# Swaps in a minibinder against a Rhizoctonia solani thioredoxin domain

The target is a thioredoxin domain-containing protein from Rhizoctonia solani.

Target sequence: MAPIIEIASLPQLNRILEEAAESKKLAILDFYSTTCRPCKAIAPSYETFAEKYKNIVFLKCDIGAAEPVADEYGITTVPAFMFLKNEIKVDQVHGAGEISVKALETAIQKHGTGN

Starting binder: GIEDLFEEYDPDLVRDILDRVYDLMEEKFGITPEELDEFIEDNEDFFTEEFYLYFFGPDDYEEDTPEELAFNIRIFVNFLKIRYQEYLEEKALQ

Modelled complex:
Amino acid sequence: MAPIIEIASLPQLNRILEEAAESKKLAILDFYSTTCRPCKAIAPSYETFAEKYKNIVFLKCDIGAAEPVADEYGITTVPAFMFLKNEIKVDQVHGAGEISVKALETAIQKHGTGN
Amino acid sequence: GIEDLFEEYDPDLVRDILDRVYDLMEEKFGITPEELDEFIEDNEDFFTEEFYLYFFGPDDYEEDTPEELAFNIRIFVNFLKIRYQEYLEEKALQ
Repeated sequence: MAPIIEIASLPQLNRILEEAAESKKLAILDFYSTTCRPCKAIAPSYETFAEKYKNIVFLKCDIGAAEPVADEYGITTVPAFMFLKNEIKVDQVHGAGEISVKALETAIQKHGTGN
Repeated sequence: GIEDLFEEYDPDLVRDILDRVYDLMEEKFGITPEELDEFIEDNEDFFTEEFYLYFFGPDDYEEDTPEELAFNIRIFVNFLKIRYQEYLEEKALQ
């Protein structure tokens, strides 16, 4: 089973977020695009984090294919990594370079080990 | 300036991209070229060659269709807007 779940719709996302909240798990949603150069560059790091942090729900959403999801969360640039706990946004990281990879892992450690 | 960071590229293409970025920052967000220049100068540690290569890598932007290039310019402009607002907030508080 793939460690990262592709989000195609709001109903799908909402079901997954509800399940994550019931299990007290952090969810991370990576907003990306297939034409986005920074998205391609950071994707291997996101995959590595998904393999490393198995107690976190890792999600991704192509803003071109699932526009209603991107619109719901006001996404204007990519990559954007949204952190959700109890179905509420608790943090967001915007991607550019190794600084963003470090910021991602810092946010994972901040939110993934508790309140 | 920014043009120096792209010295390996076609100068005319780099100029066209930068002209569009500056135009969009002013047109969409009211950030003048002078304000954008000041922002970049104040944040030279952030605006490195590596940062620009993430958006406009050496060989990749020449392979983009016009639509792909426009999209990447748009996401770059929107990213700059986010960082510019953070910069203004930091200046106002400090």

Every structure here, and every rise, fall or standstill in binding, is computed rather than measured.

## Trial 1: E68→D

Binder E68, in helix 5, rests against target T35. What happens to binding when it is shortened to aspartate?

Prediction: It likely stays put. D68 keeps the charge and still reaches target T35, so the extra length seems dispensable. The starting design remains the incumbent, the best so far.

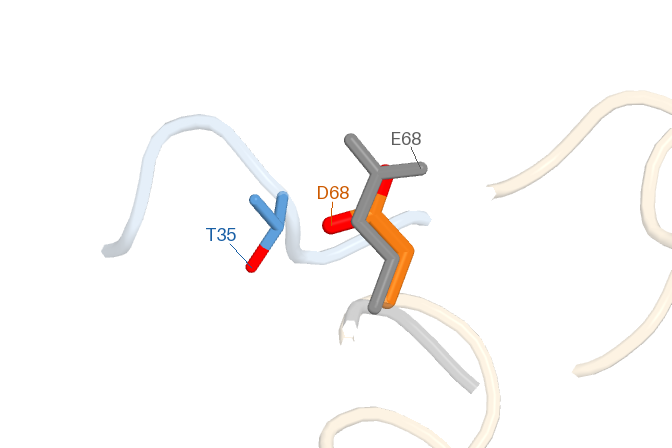
E68→D beside target T35, with the old side chain gray, the new one orange and target residues blue. Here and below, any dashes link polar atoms that lie close in one sampled model; the text goes by what most predictions agree on, which may be fewer bonds.

## Trial 2: Y54→F/D64→Q

Binder Y54, in helix 4, lies against target P38, A41, A96 and G97, while loop residue D64 forms a salt bridge with target R37. Is the variant a stronger or weaker predicted binder than the incumbent?

Prediction: Neither; it is about equivalent and is not adopted. A hydroxyl and a charge are gone, but the pose is too uncertain to call either expendable.

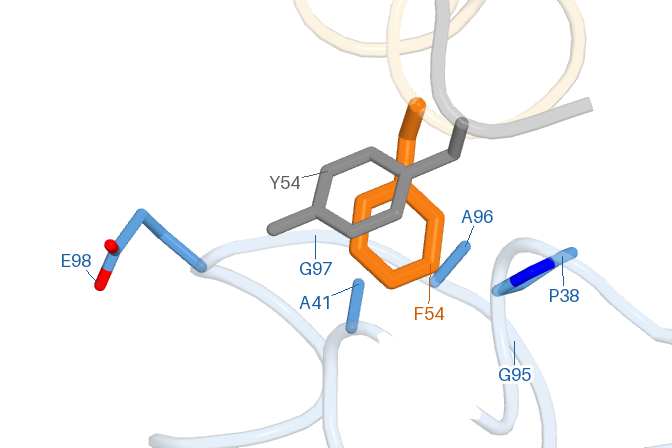
Y54→F near target P38, A41, A96 and G97.

## Trial 3: E50→D/F55→M/G57→A/N72→L

In binder helix 4, E50 sits near the like-charged target E98, and F55 touches target P38. Loop residue G57 grazes target R37, and N72 in helix 5 hydrogen-bonds to the target T35 backbone. Do these swaps loosen or tighten the predicted hold?

Prediction: The hold loosens, and the incumbent stays. No reliable pose emerges. Leucine cannot make asparagine's hydrogen bond, but any of the swaps could be responsible.

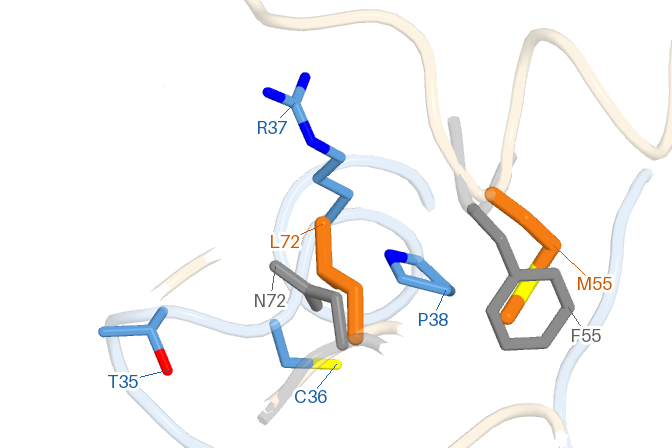
N72→L and F55→M, laid onto the earlier pose, near target T35, C36, R37 and P38.

## Trial 4: D60→R

Binder D60 is a loop residue with no lasting target contact. What happens to binding when its charge is reversed?

Prediction: It likely stays put, so D60 remains. R60 finds no steady partner either, which may explain why the charge matters little.

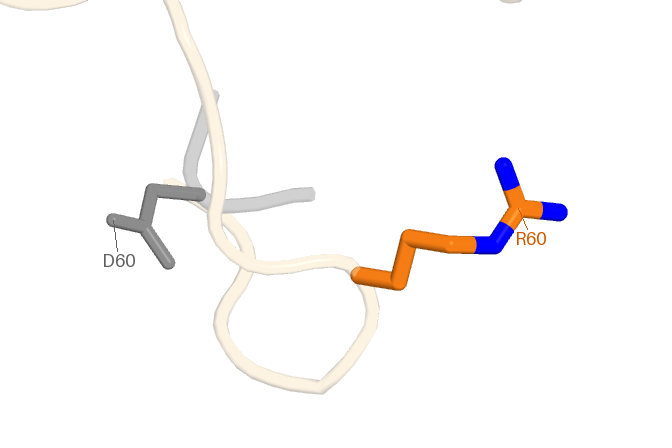
D60→R, with the old binder laid onto the new pose and no target residue near enough to draw.

## Trial 5: Y54→W/F55→K/E68→W/I82→L

Binder Y54 and F55 both touch target P38, with Y54 also reaching A41, A96 and G97. In helix 5, E68 meets target T35 and I82 meets target H94. Which describes this variant: a stronger predicted binder or a weaker one?

Prediction: A weaker one, so it is dropped. Its pose is uncertain. Bulky tryptophans may crowd the interface, and lysine brings charge to a nonpolar contact, but the effects cannot be separated.

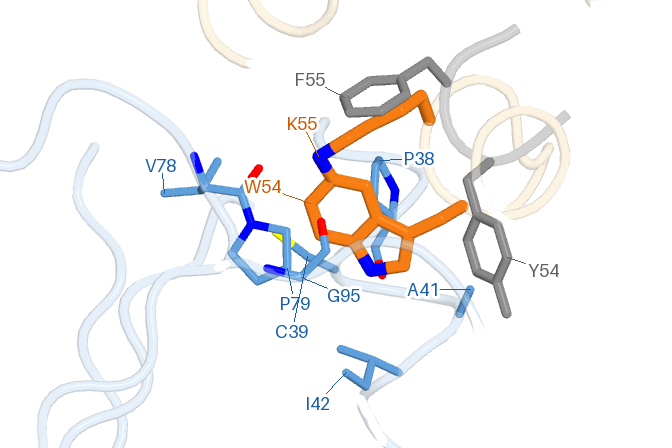
Y54→W and F55→K, laid onto the earlier pose, near target P38, A41, V78 and G95.

## Trial 6: E68→D/I75→V

Binder E68 touches target T35. I75, in helix 5, nestles against target C36, P38 and V78 and makes a backbone hydrogen bond to target T77. Does shortening both change the predicted hold?

Prediction: Yes, the hold is reduced, and the incumbent stands. No dependable pose is found. Since E68→D alone is neutral, suspicion falls on valine, which may be too short to fill this hydrophobic patch.

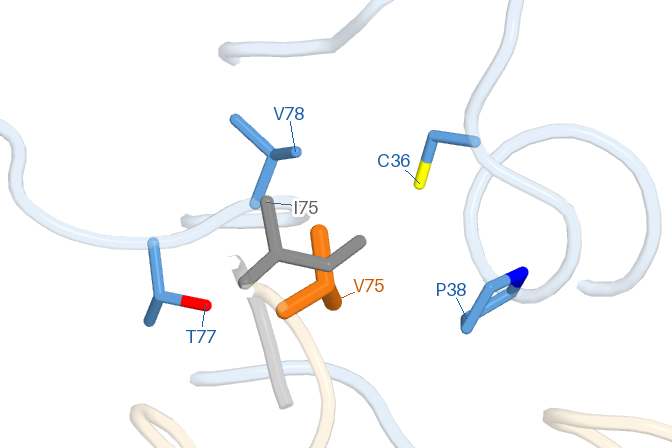
I75→V beside target C36, P38, T77 and V78.

## Trial 7: D60→E

Binder loop residue D60 has no steady partner on the target. What happens to binding with a longer acid here?

Prediction: It likely stays put, and the swap is not kept. Like arginine, glutamate makes no lasting contact, suggesting a tolerant position.

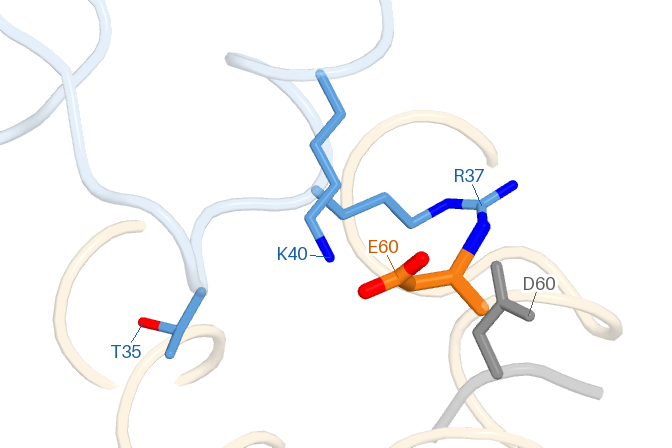
D60→E with target T35, R37 and K40.

## Trial 8: Y52→S

Binder Y52 sits in helix 4 without consistently touching the target. Does serine make a stronger predicted binder or a weaker one?

Prediction: A much stronger one, which becomes the incumbent. S52 makes no steady contact either, but its neighbors change. Binder E49 now touches target G97 and hydrogen-bonds to the E98 backbone, despite their like charges. Binder F51 and Y54 leave target A96, and Y54 also leaves A41. Removing the large ring may let helix 4 settle differently against the target.

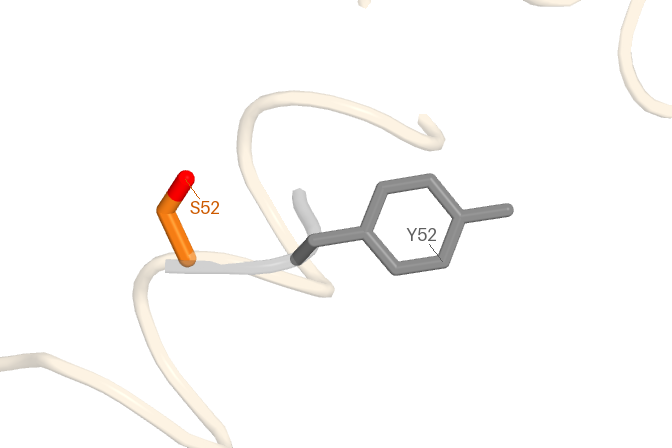
Y52→S, with no target residue near enough to draw.

## Trial 9: L53→V/Y61→K

Binder L53, in helix 4, leans on target A96, while loop residue Y61 has no steady contact. Do these swaps loosen or tighten the predicted hold?

Prediction: The hold becomes firmer, and both are carried forward. V53 touches target P38 as well as A96, while K61 finds no steady partner. Binder E49 trades target G97 for packing and a hydrogen bond at I99, and binder E50 gains a hydrogen bond to target S100. The compact valine may seat the helix better, though it is not tested alone.

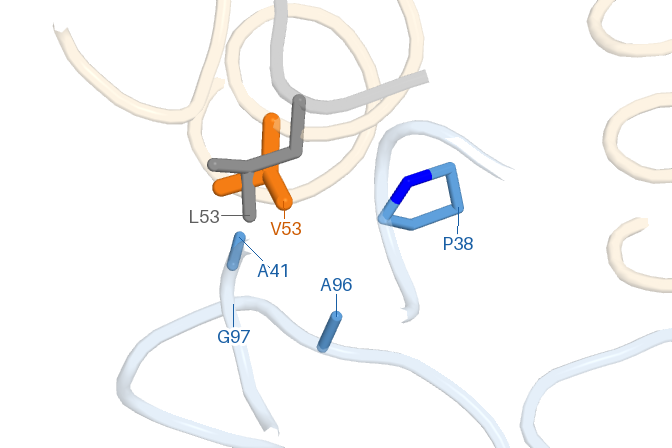
L53→V among target P38, A41, A96 and G97.

## Trial 10: E50→A/I75→F

Binder E50 now touches target G95 and hydrogen-bonds to S100 and the backbone of A96 and G97. Binder I75 covers target C36, P38 and V78. What happens to binding in this variant?

Prediction: It likely falls sharply, so the incumbent stays. A50 only brushes target A96, and binder E49 loses target I99. F75 keeps the backbone bond to target T77 and packs against I63, T77 and V78, but leaves C36 and P38. Lost hydrogen bonds and an ill-fitting ring could both contribute.

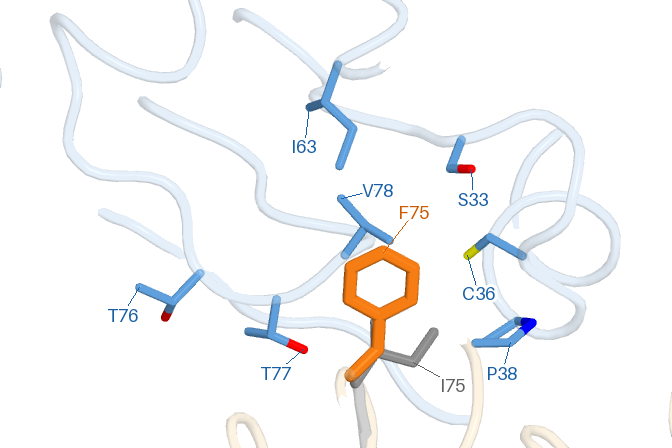
I75→F among target C36, P38, I63, T77 and V78.

## Trial 11: R15→Y/K61→Y

Neither binder R15, in helix 2, nor loop residue K61 steadily touches the target. With tyrosine at both, is the predicted binding stronger or weaker?

Prediction: Neither; it is about equivalent, and the incumbent remains. Y15 makes no steady contact, and Y61 only skims target R37. That restoring Y61 costs little hints that L53→V mattered more in trial 9.

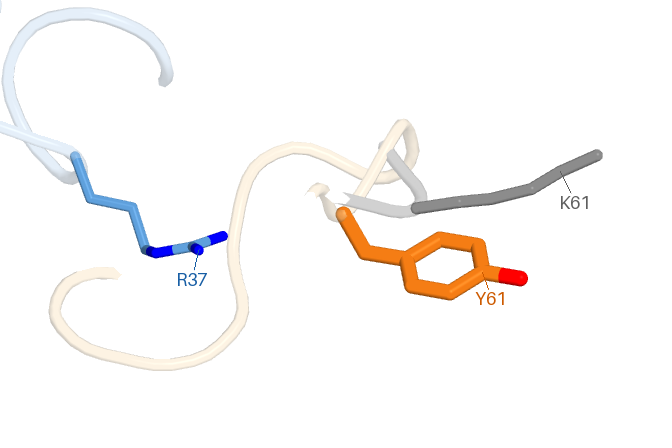
K61→Y near target R37.

## Trial 12: F55→M/E63→L

Binder F55 and loop residue E63 each just brush target R37. Does replacing them alter the predicted hold?

Prediction: No, the hold is essentially unaffected, and neither is kept. M55 makes a backbone hydrogen bond to target R37, while L63 still only brushes it. Both side chains appear peripheral in this pose.

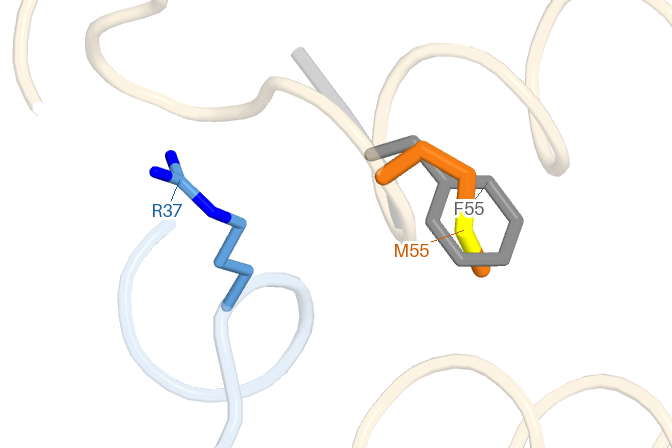
F55→M near target R37.

## Trial 13: Y54→Q/N78→Y

Binder Y54 rests on target P38, and N78, in helix 5, hydrogen-bonds to the target T76 backbone. What happens to binding when both are swapped?

Prediction: It likely drops a long way, and the variant is discarded. Q54 still touches target P38, but Y78 loses the hydrogen bond and merely grazes target T76 and T77. Binder V53, P58 and E62 also lose contacts. Tyrosine may be too long for the backbone bond, and glutamine may cover proline less well than a ring does.

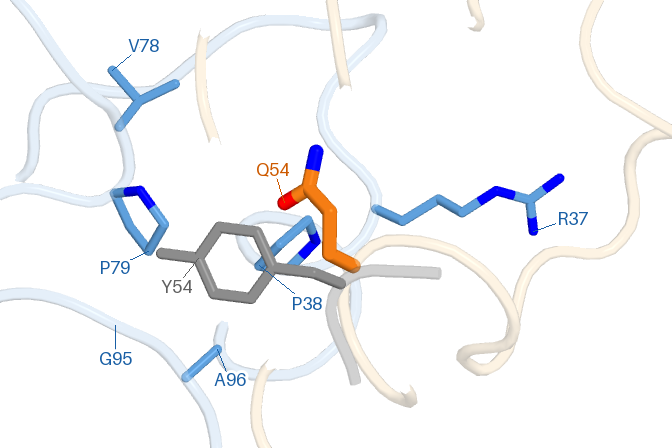
Y54→Q near target R37, P38, V78 and A96.

## Trial 14: D16→E/D45→E/F46→D/P58→D

Binder D16, in helix 2, has no steady contact. In helix 4, D45 grazes target I99 and F46 presses against it, while loop residue P58 meets target K40 and A41. Is this variant a stronger predicted binder or a weaker one?

Prediction: Neither, so the incumbent stands. E16 stays clear of the target, E45 and D46 both touch target I99, and D58 keeps K40 but not A41. These edge positions seem to accept acids, though gains and losses could be canceling.

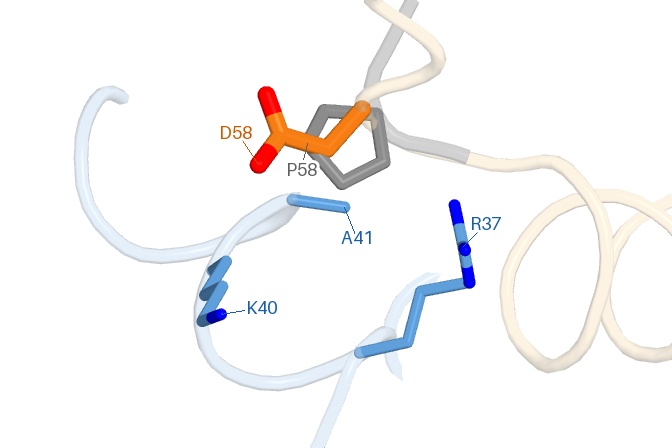
P58→D near target R37, K40 and A41.

## Trial 15: D45→M/I75→M

Binder D45 lightly touches target I99, and I75 sits against target C36, P38 and V78. Do methionines loosen or tighten the predicted hold?

Prediction: The hold is about the same, and neither is adopted. M45 packs against target I99. M75 keeps the backbone bond to target T77 and touches T77 and V78, but gives up C36 and P38. Its flexibility may let it fit, or M45 may offset a loss.

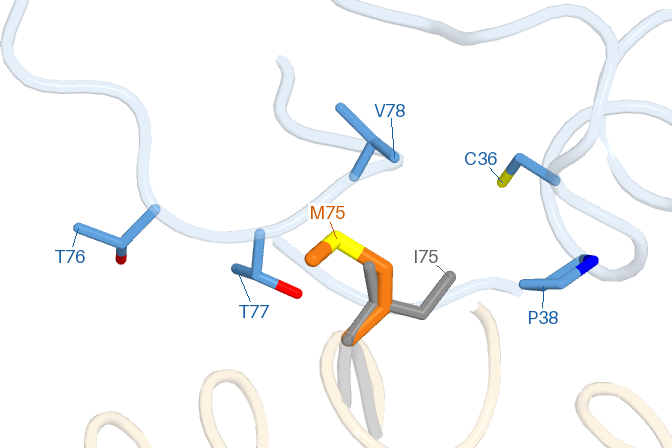
I75→M among target C36, P38, T77 and V78.

## Trial 16: E8→K/R15→E/F46→L/E63→P

Binder E8, in helix 1, and R15 have no steady contacts. F46 lies on target I99, and E63 skims target R37. What happens to binding in this variant?

Prediction: It likely goes up, making this the incumbent. K8 and E15 stay off the target, L46 keeps target I99, and P63 still skims R37. Target R37 gains a backbone hydrogen bond with binder K61, plus packing and a salt bridge with binder E68. Proline may stiffen the loop favorably, but no swap can be credited alone.

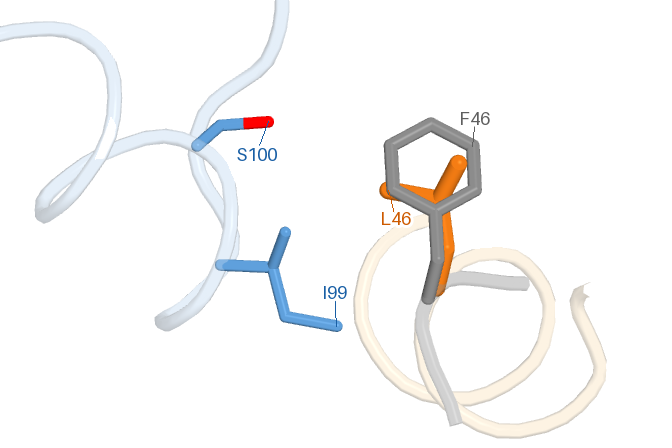
F46→L beside target I99 and S100.

## Trial 17: E49→Q/E50→D/F56→H/P58→F

Binder E49 hydrogen-bonds to the backbone of target E98 and I99, and E50 to S100 and the backbone of A96 and G97. Binder F56, in helix 4, grazes target R37, and P58 meets target K40 and A41. Is the predicted binding stronger or weaker?

Prediction: Far weaker, so the incumbent stays. The pose is unreliable, leaving the cause open. Aspartate may fall short of E50's partners, and glutamine gives up E49's charge, which can strengthen hydrogen bonds to backbone amides.

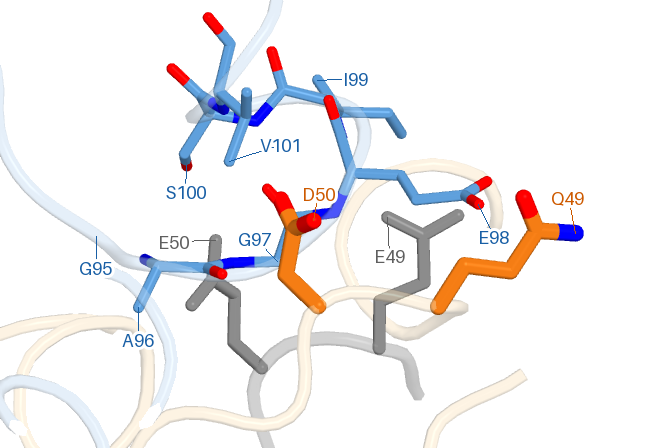
E50→D and E49→Q, laid onto the earlier pose, along target G95 to V101.

## The resulting design

The overall best comes from trial 16 and carries E8→K/R15→E/F46→L/Y52→S/L53→V/Y61→K/E63→P. It is predicted to bind far better than the start, with a confidently modelled interface.

Final binder: GIEDLFEKYDPDLVEDILDRVYDLMEEKFGITPEELDEFIEDNEDLFTEEFSVYFFGPDDKEPDTPEELAFNIRIFVNFLKIRYQEYLEEKALQ

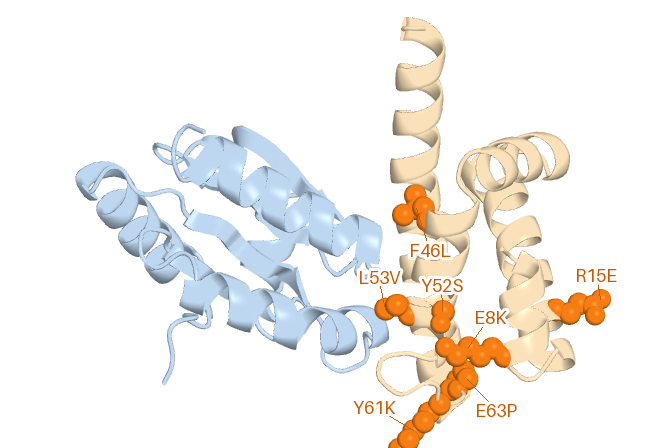
The final complex, with the target pale blue, the binder pale orange and side chains that differ from the start as orange spheres.

## What this target wants

The predictions favor hydrophobic cover over target C36, P38 and V78, supplied by binder F71 and I75, with V53 and Y54 also on P38. Binder F79 and I82 cover target H94, and L46 touches target I99.

They also favor polar partners for the exposed target backbone: glutamates at binder 49 and 50 for target A96 to I99, and asparagines at binder 72 and 78 for target T35 and T76. Target R37 suits the acids D64 and E68, together with hydrogen bonds from the binder's loop backbone. A small serine at binder 52 gives the clearest predicted gain, without steadily touching the target.

The predictions argue against shortening E50, putting valine or phenylalanine at 75, putting tryptophan or glutamine at 54, and replacing either asparagine with a bulkier, less polar residue. Each of these appears only alongside other swaps, so the individual blame remains an inference.